User: The target is a Flavobacteriaceae ATPase, possibly just one domain of it: MESTDNSIVIQQIFDKPINIVWEAISNPKQMQQWFFEQIEDFKPEIGFKTSFVVTVEDRIYTHLWELTDVIPQKKIVYNWKYLEHQGNANVIFELFEVENKTKLVLTNLGLESFPNNIPEFTHQSCVDGWNYFIKNSLKNYLSQ
The starting design is a 63-residue minibinder: MLSEEEKSMFAGMPDFVKKMIFEMLMRRLFRILEKYEENGGTMSEEDRKAYERTIRELRQLLQ

Structure prediction before any mutation:
């Protein structure tokens, strides 16, 4: 009997060197441009904690992030949870050099720990969200 | 111009996801315009790029 596999893995190659992509995913002023504009503070350091609020109609999602691993220009690992809901997940950004380009691999684990009656927490909603952020939003940001 | 992959991605999105993205893009746009007003009616190169990108993304979403 297998527990629900609610993991997400998304990959995207960017036509930019690793240092440029690293800055985009670790510099809060850049993260505000493609990720969440509500991010006020972010430092790519193990143990760094931050929070910010996203409102969807009348629902409030207070993001609570703690970075549990950081390898400069290679990896950021989040413990990712919400003040208003039970559960927590891990979000992993990994960068790999591919010729003169960068492959970003996004892995999201632990989604099954969140309430299953909220549309924004379904596996498909999270896949759609990550596809938008990584394959569209970040891609557009880095193409300028 | 949207690639065929991008068109397929948006066509497959549920309306509530598109609404969330739309709201994010509108907030991003309003923040840029607020800075424009605070700066006395000028826009930095960074903000101009963000403005153009935001408009492009809105068009992608609504097509």
């Amino acid at each position: 009997m297998e527990s629900t596999d609610n993991s997400i893995v998304i990959q995207q190659i960017f036509d930019k060197p690793i240092n440029i992509v690293w800055e985009a995913i670790s510099n809060p002023k850049q993260m505000q441009q493609w990720f969440f504009e509500q991010i006020e503070d972010f430092k790519p350091e193990i143990g760094f904690k931050t929070s910010f609020v996203v409102t969807v109609e009348d629902r409030i999602y207070t993001h609570l992030w703690e970075l549990t691993d950081v390898i400069p220009q290679k990896k950021i690992v989040y413990n990712w949870k919400y003040l208003e809901h039970q559960g927590n997940a891990n979000v992993i950004f990994e960068l790999f050099e591919v010729e003169n380009k960068t492959k970003l691999v996004l892995t999201n684990l632990g989604l099954e720990s969140f309430p299953n009656n909220i549309p924004e927490f379904t596996h498909q909603s999270c896949v759609d969200g990550w596809n938008y952020f990584i394959k569209n939003s970040l891609k557009n940001y880095l193409s300028q | 111009m949207l690639s065929e992959e991008e068109k397929s991605m948006f066509a497959g999105m549920p309306d509530f996801v598109k609404k969330m993205i739309f709201e994010m893009l509108m907030r991003r746009l309003f923040r840029i315009l607020e800075k424009y007003e605070e700066n006395g009616g000028t826009m930095s190169e960074e903000d101009r790029k963000a403005y153009e990108r935001t408009i492009r993304e809105l068009r992608q979403l609504l097509q």
Where do they meet?

Expert: Mainly along the target's helices. Binder Met9, Phe10, Ile21 and Met24 gather around target Tyr132, while binder Arg53 reaches target Gln33 and Gln144. All structures and outcomes here come from computation, not experiment.

User: In the first round, how does M9F affect the binder?

Expert: It probably outperforms the start by a wide margin and becomes the working design. In the first helix, Met9 lies against target Asn131 and Tyr132. Phe9 keeps both and adds Lys135 and Asn136, suggesting that a broad ring covers this patch better, although binder Glu6 and Phe10 lose contact with Asn136.

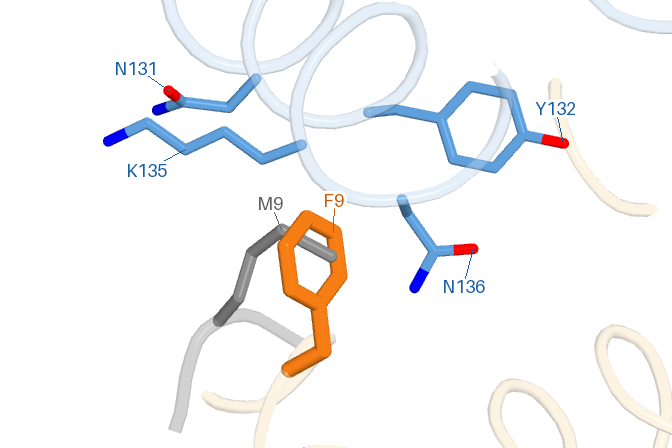
M9F beside target Asn131, Tyr132, Lys135 and Asn136, with the old side chain gray, the new one orange and target residues blue. The close-ups each come from a single predicted structure, whose polar contacts are dashed; the description keeps to bonds found in a majority of the models.

User: Would E57L change how it binds?

Expert: Yes, predicted binding is much weaker, so it is dropped. Binder Glu57, in the third helix, rests against target Tyr132 and hydrogen-bonds to it. Leucine cannot make that bond and only grazes the area, which likely needs a polar partner.

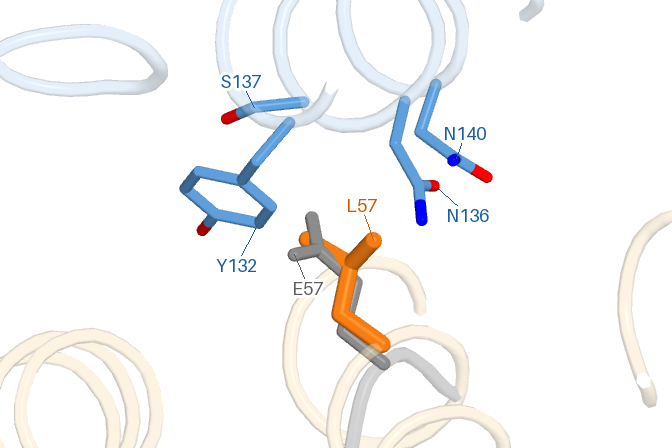
E57L with target Tyr132, Asn136, Ser137 and Asn140.

User: Suppose F9Y is introduced. Is binding predicted to drop?

Expert: Yes, sharply, and Phe9 stays. Tyrosine retains target Tyr132 and Asn136 but loses Asn131 and Lys135. Its added hydroxyl may keep the ring from settling in the same way.

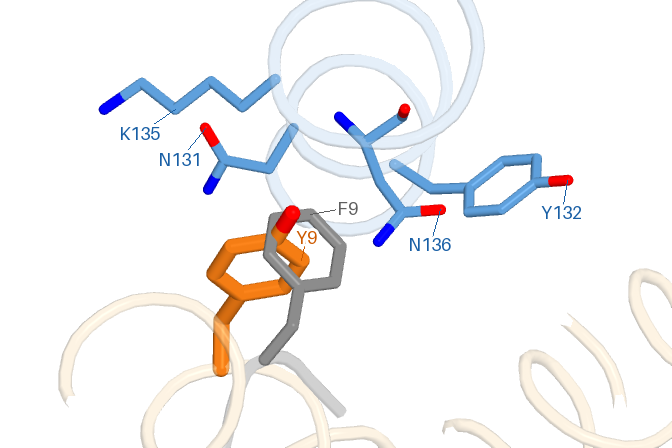
F9Y with target Asn131, Tyr132, Lys135 and Asn136, the old binder overlaid on the new pose.

User: Does R28P reduce affinity?

Expert: Yes, predicted affinity falls, so it is set aside. Arg28, in the second helix, brushes target residues Gln32 to Phe35, plus Glu37, Tyr132 and Ser137. Proline brushes only Glu37, and binder Met24 and Glu57 stop packing against Tyr132. The lost reach may matter, and proline can also strain a helix.

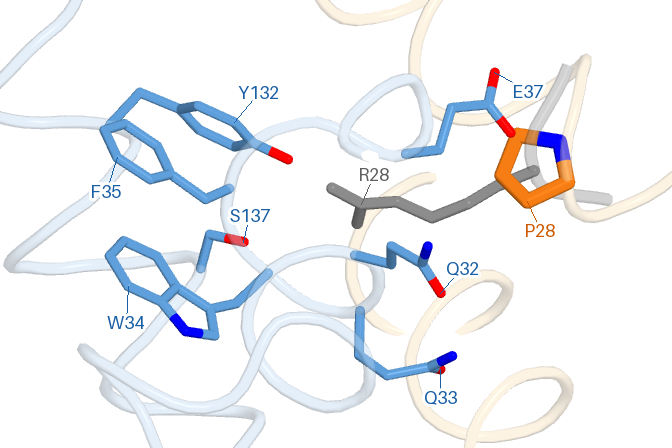
R28P with target Gln32 to Phe35, Glu37, Tyr132 and Ser137.

User: Is R53Y better, worse or equivalent?

Expert: Much worse in the prediction, so Arg53 remains. From the third helix, it hydrogen-bonds to target Gln33 and Gln144 and lies along Asn140 and Tyr141. The tyrosine variant cannot be placed reliably, perhaps because a rigid ring cannot replace a long, flexible hydrogen-bond donor.

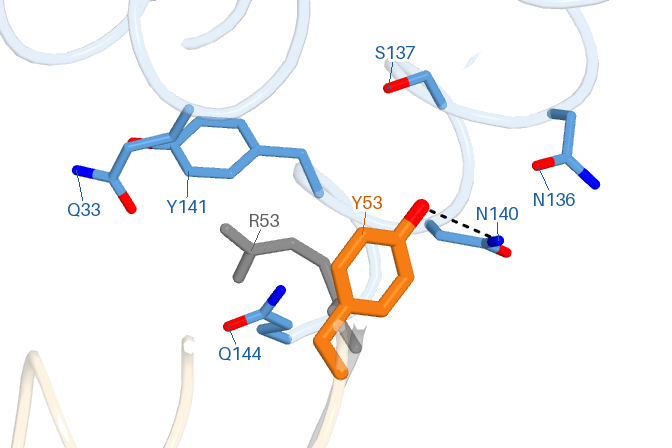
R53Y with target Gln33, Asn140, Tyr141 and Gln144.

User: Is R28A likely to strengthen binding?

Expert: No, it is expected to weaken it greatly and is discarded. Like proline, alanine trades arginine's many light contacts for a glancing one with target Glu37. Alanine suits helices, so losing the arginine is the likelier common cause. The contacts don't explain why alanine fares worse than proline.

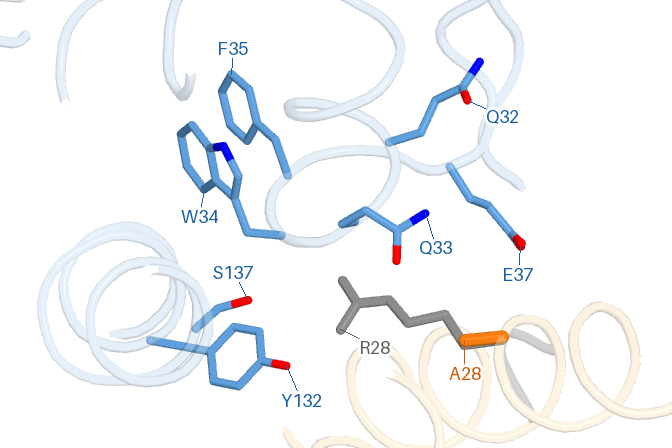
R28A with target Gln32 to Phe35, Glu37, Tyr132 and Ser137.

User: How do S3T and M13F together compare?

Expert: The pair probably outperforms the working design and is carried forward. Binder position 3 makes no lasting target contact as either residue. In the loop after the first helix, Phe13 lies against target Asp128, as Met13 does. The ring might fit more snugly, but neither substitution can be credited alone.

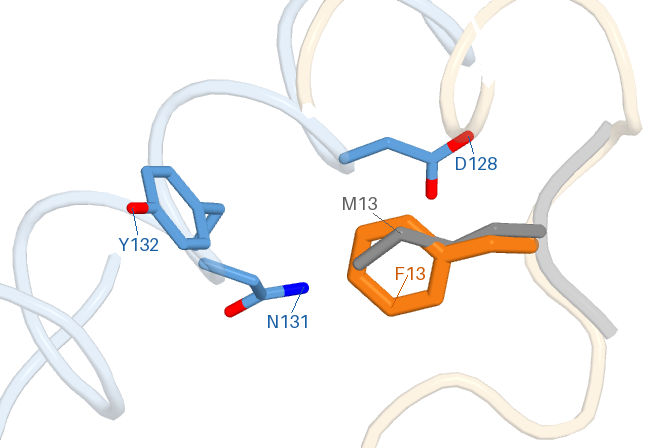
M13F with target Asp128, Asn131 and Tyr132.

User: Would F13S with E57R make a difference?

Expert: Yes, modelled binding is far weaker, and neither is kept. Serine removes the ring that meets target Asp128, while arginine reverses the charge of the binder's partner for target Tyr132. Either could be responsible, and the complex is too uncertain to show new contacts.

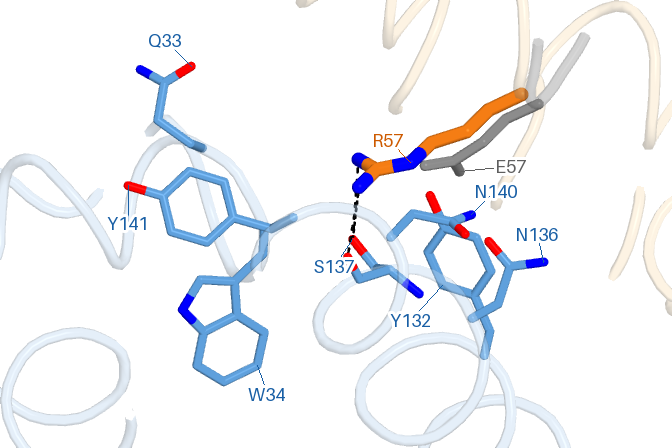
E57R with target Tyr132, Asn136, Ser137 and Asn140.

User: With E57W and Q60S, is binding predicted to drop?

Expert: Yes, steeply, so both are left behind. Tryptophan replaces the carboxylate bonded to target Tyr132 with a bulky ring. Serine shortens binder Gln60, which skims target Asn136 and Asn140. No dependable pose emerges. The loss fits a need for glutamate at binder position 57, though Q60S may contribute.

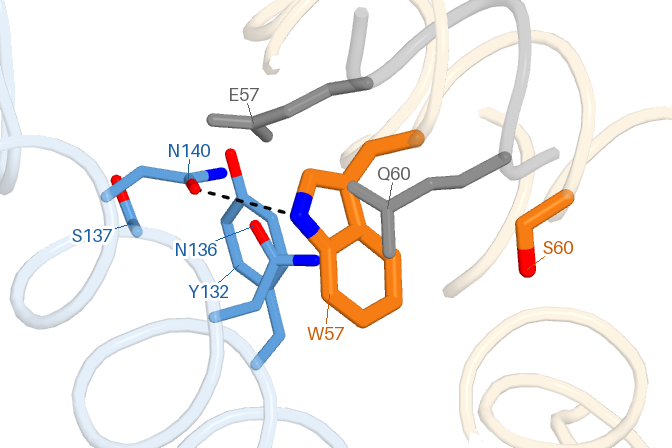
E57W and Q60S with target Tyr132, Asn136, Ser137 and Asn140.

User: Do F9Y and P14R together reduce affinity?

Expert: Yes, computed affinity decreases, and the working design stands. Binder Tyr9 holds only target Asn136, losing Tyr132 and Lys135. In the loop, Pro14 hardly reaches target Asp128, whereas Arg14 hydrogen-bonds to Thr122 and Ser125 and, through its backbone, to Asp128. F9Y is the likelier cause given its earlier result, but P14R's own effect is unknown.

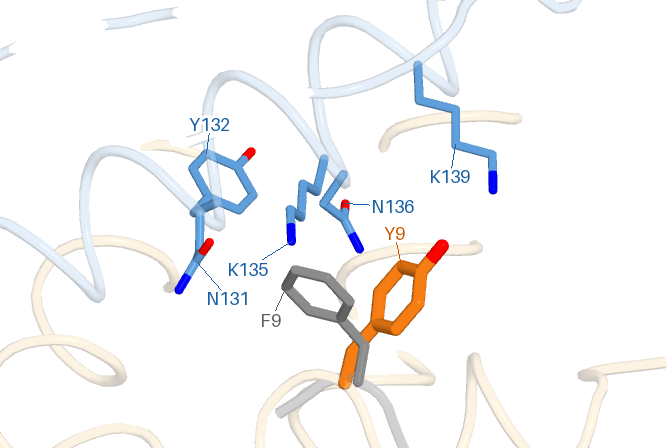
F9Y with target Asn131, Tyr132, Lys135, Asn136 and Lys139.

User: Is E46M better, worse or equivalent?

Expert: Equivalent, by prediction, and Glu46 stays. This third-helix residue only skims target Lys29 and Gln33, and methionine skims Gln33 alone. Such marginal contact apparently makes the charge unimportant.

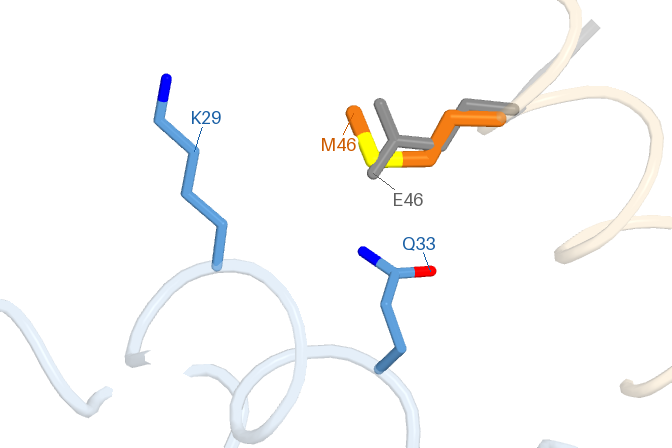
E46M with target Lys29 and Gln33.

User: Are F10M and F13N likely to strengthen binding?

Expert: No, they are predicted to weaken it considerably and are not adopted. Binder Phe10 rests on target Tyr132 and Phe13 on Asp128, but Met10 finds no lasting partner and Asn13 only grazes Ser125. The binder shifts, and Phe9 loses target Tyr132, Lys135 and Asn136. The rings may brace one another, though the two substitutions cannot be separated.

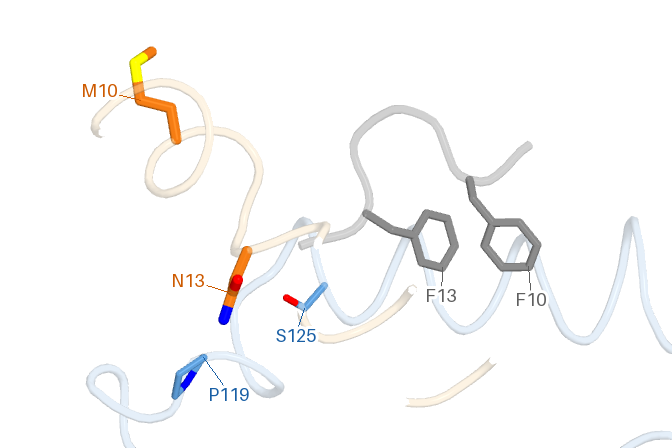
F13N and F10M with target Pro119 and Ser125, the old binder overlaid on the new pose.

User: How does P14T compare?

Expert: It probably outperforms the working design and is kept. Where proline hardly meets target Asp128, Thr14 lies against Gln124, hydrogen-bonds to Ser125 and makes a backbone hydrogen bond to Asp128. Threonine offers a hydroxyl and a backbone NH, both absent from proline, which plausibly suits this polar patch. Binder Phe16 also gains target Val56 and Tyr61.

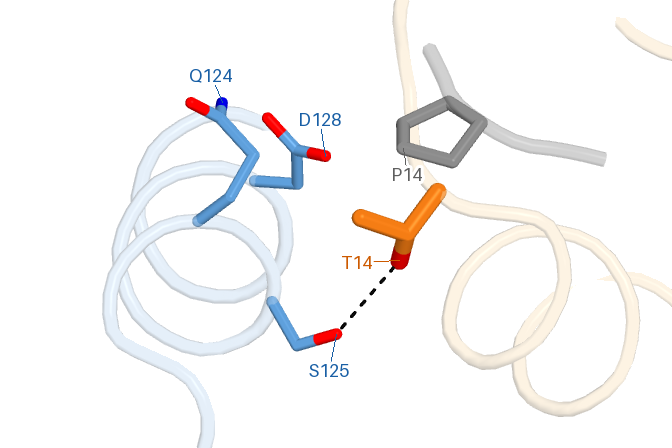
P14T with target Gln124, Ser125 and Asp128.

User: Would R31Y change binding?

Expert: No, essentially no change is predicted, so Arg31 stays. From the second helix it forms a salt bridge with target Glu37, while tyrosine makes no lasting contact. That bridge seems to contribute little, as is common for charge pairs exposed to water.

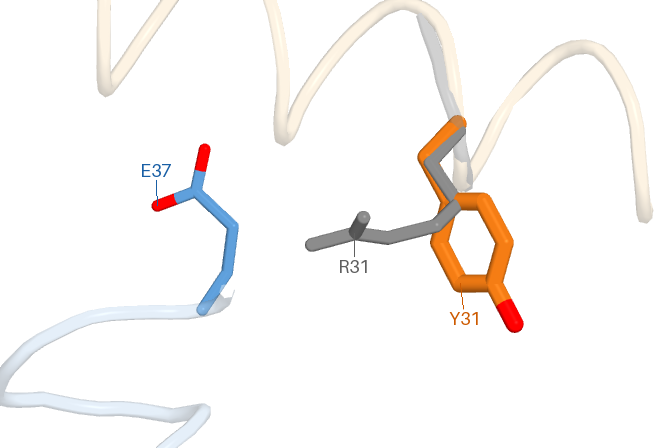
R31Y with target Glu37.

User: With T54V, is binding predicted to drop?

Expert: No, it is predicted to stay level, and Thr54 is retained. Neither of these similarly shaped side chains engages the target from the third helix. Binder Arg28 gains a hydrogen bond to the backbone of target Gln32, without evident benefit.

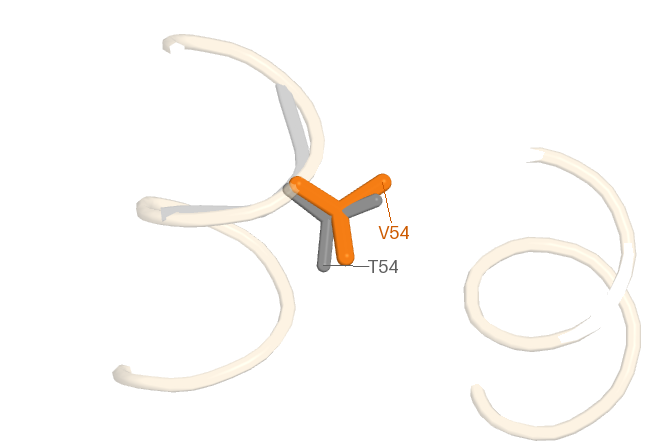
T54V, with no target residue near enough to draw.

User: Does I21E reduce affinity?

Expert: Yes, predicted affinity falls heavily, and Ile21 stays. It sits in the second helix against target Tyr132, and with glutamate the binder has no reliable placement. Putting a charge within this hydrophobic cluster is probably costly.

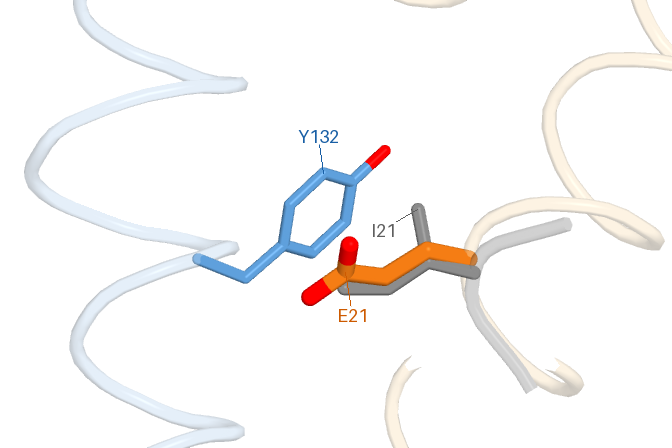
I21E with target Tyr132.

User: Which design comes out best?

Expert: The one carrying S3T, M9F, M13F and P14T, with a confidently modelled interface and much stronger predicted binding than the start: MLTEEEKSFFAGFTDFVKKMIFEMLMRRLFRILEKYEENGGTMSEEDRKAYERTIRELRQLLQ

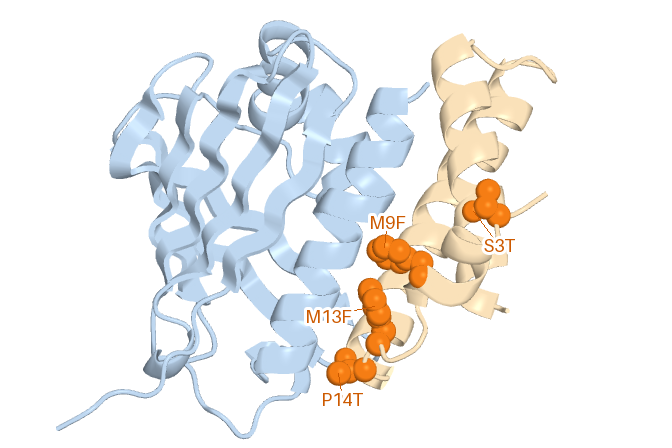
The whole final complex, with the target pale blue, the binder pale orange and side chains that differ from the start as orange spheres.

User: What does this target want from a binder?

Expert: The predictions favor a hydrophobic cover for target Tyr132, supplied by binder Phe9, Phe10, Ile21 and Met24, with binder Glu57 hydrogen-bonding to it. In the loop, they favor threonine at position 14 to meet target Ser125 and Asp128, and probably a ring at 13, though that position is only changed alongside others. Long, polar arginines suit positions 28 and 53, near target Gln33.

Binder positions 31, 46 and 54 tolerate the substitutions tried. The predictions argue against tyrosine at 9 or 53, glutamate at 21, shortening Arg28, replacing binder Glu57, or removing the rings at 10 and 13 together.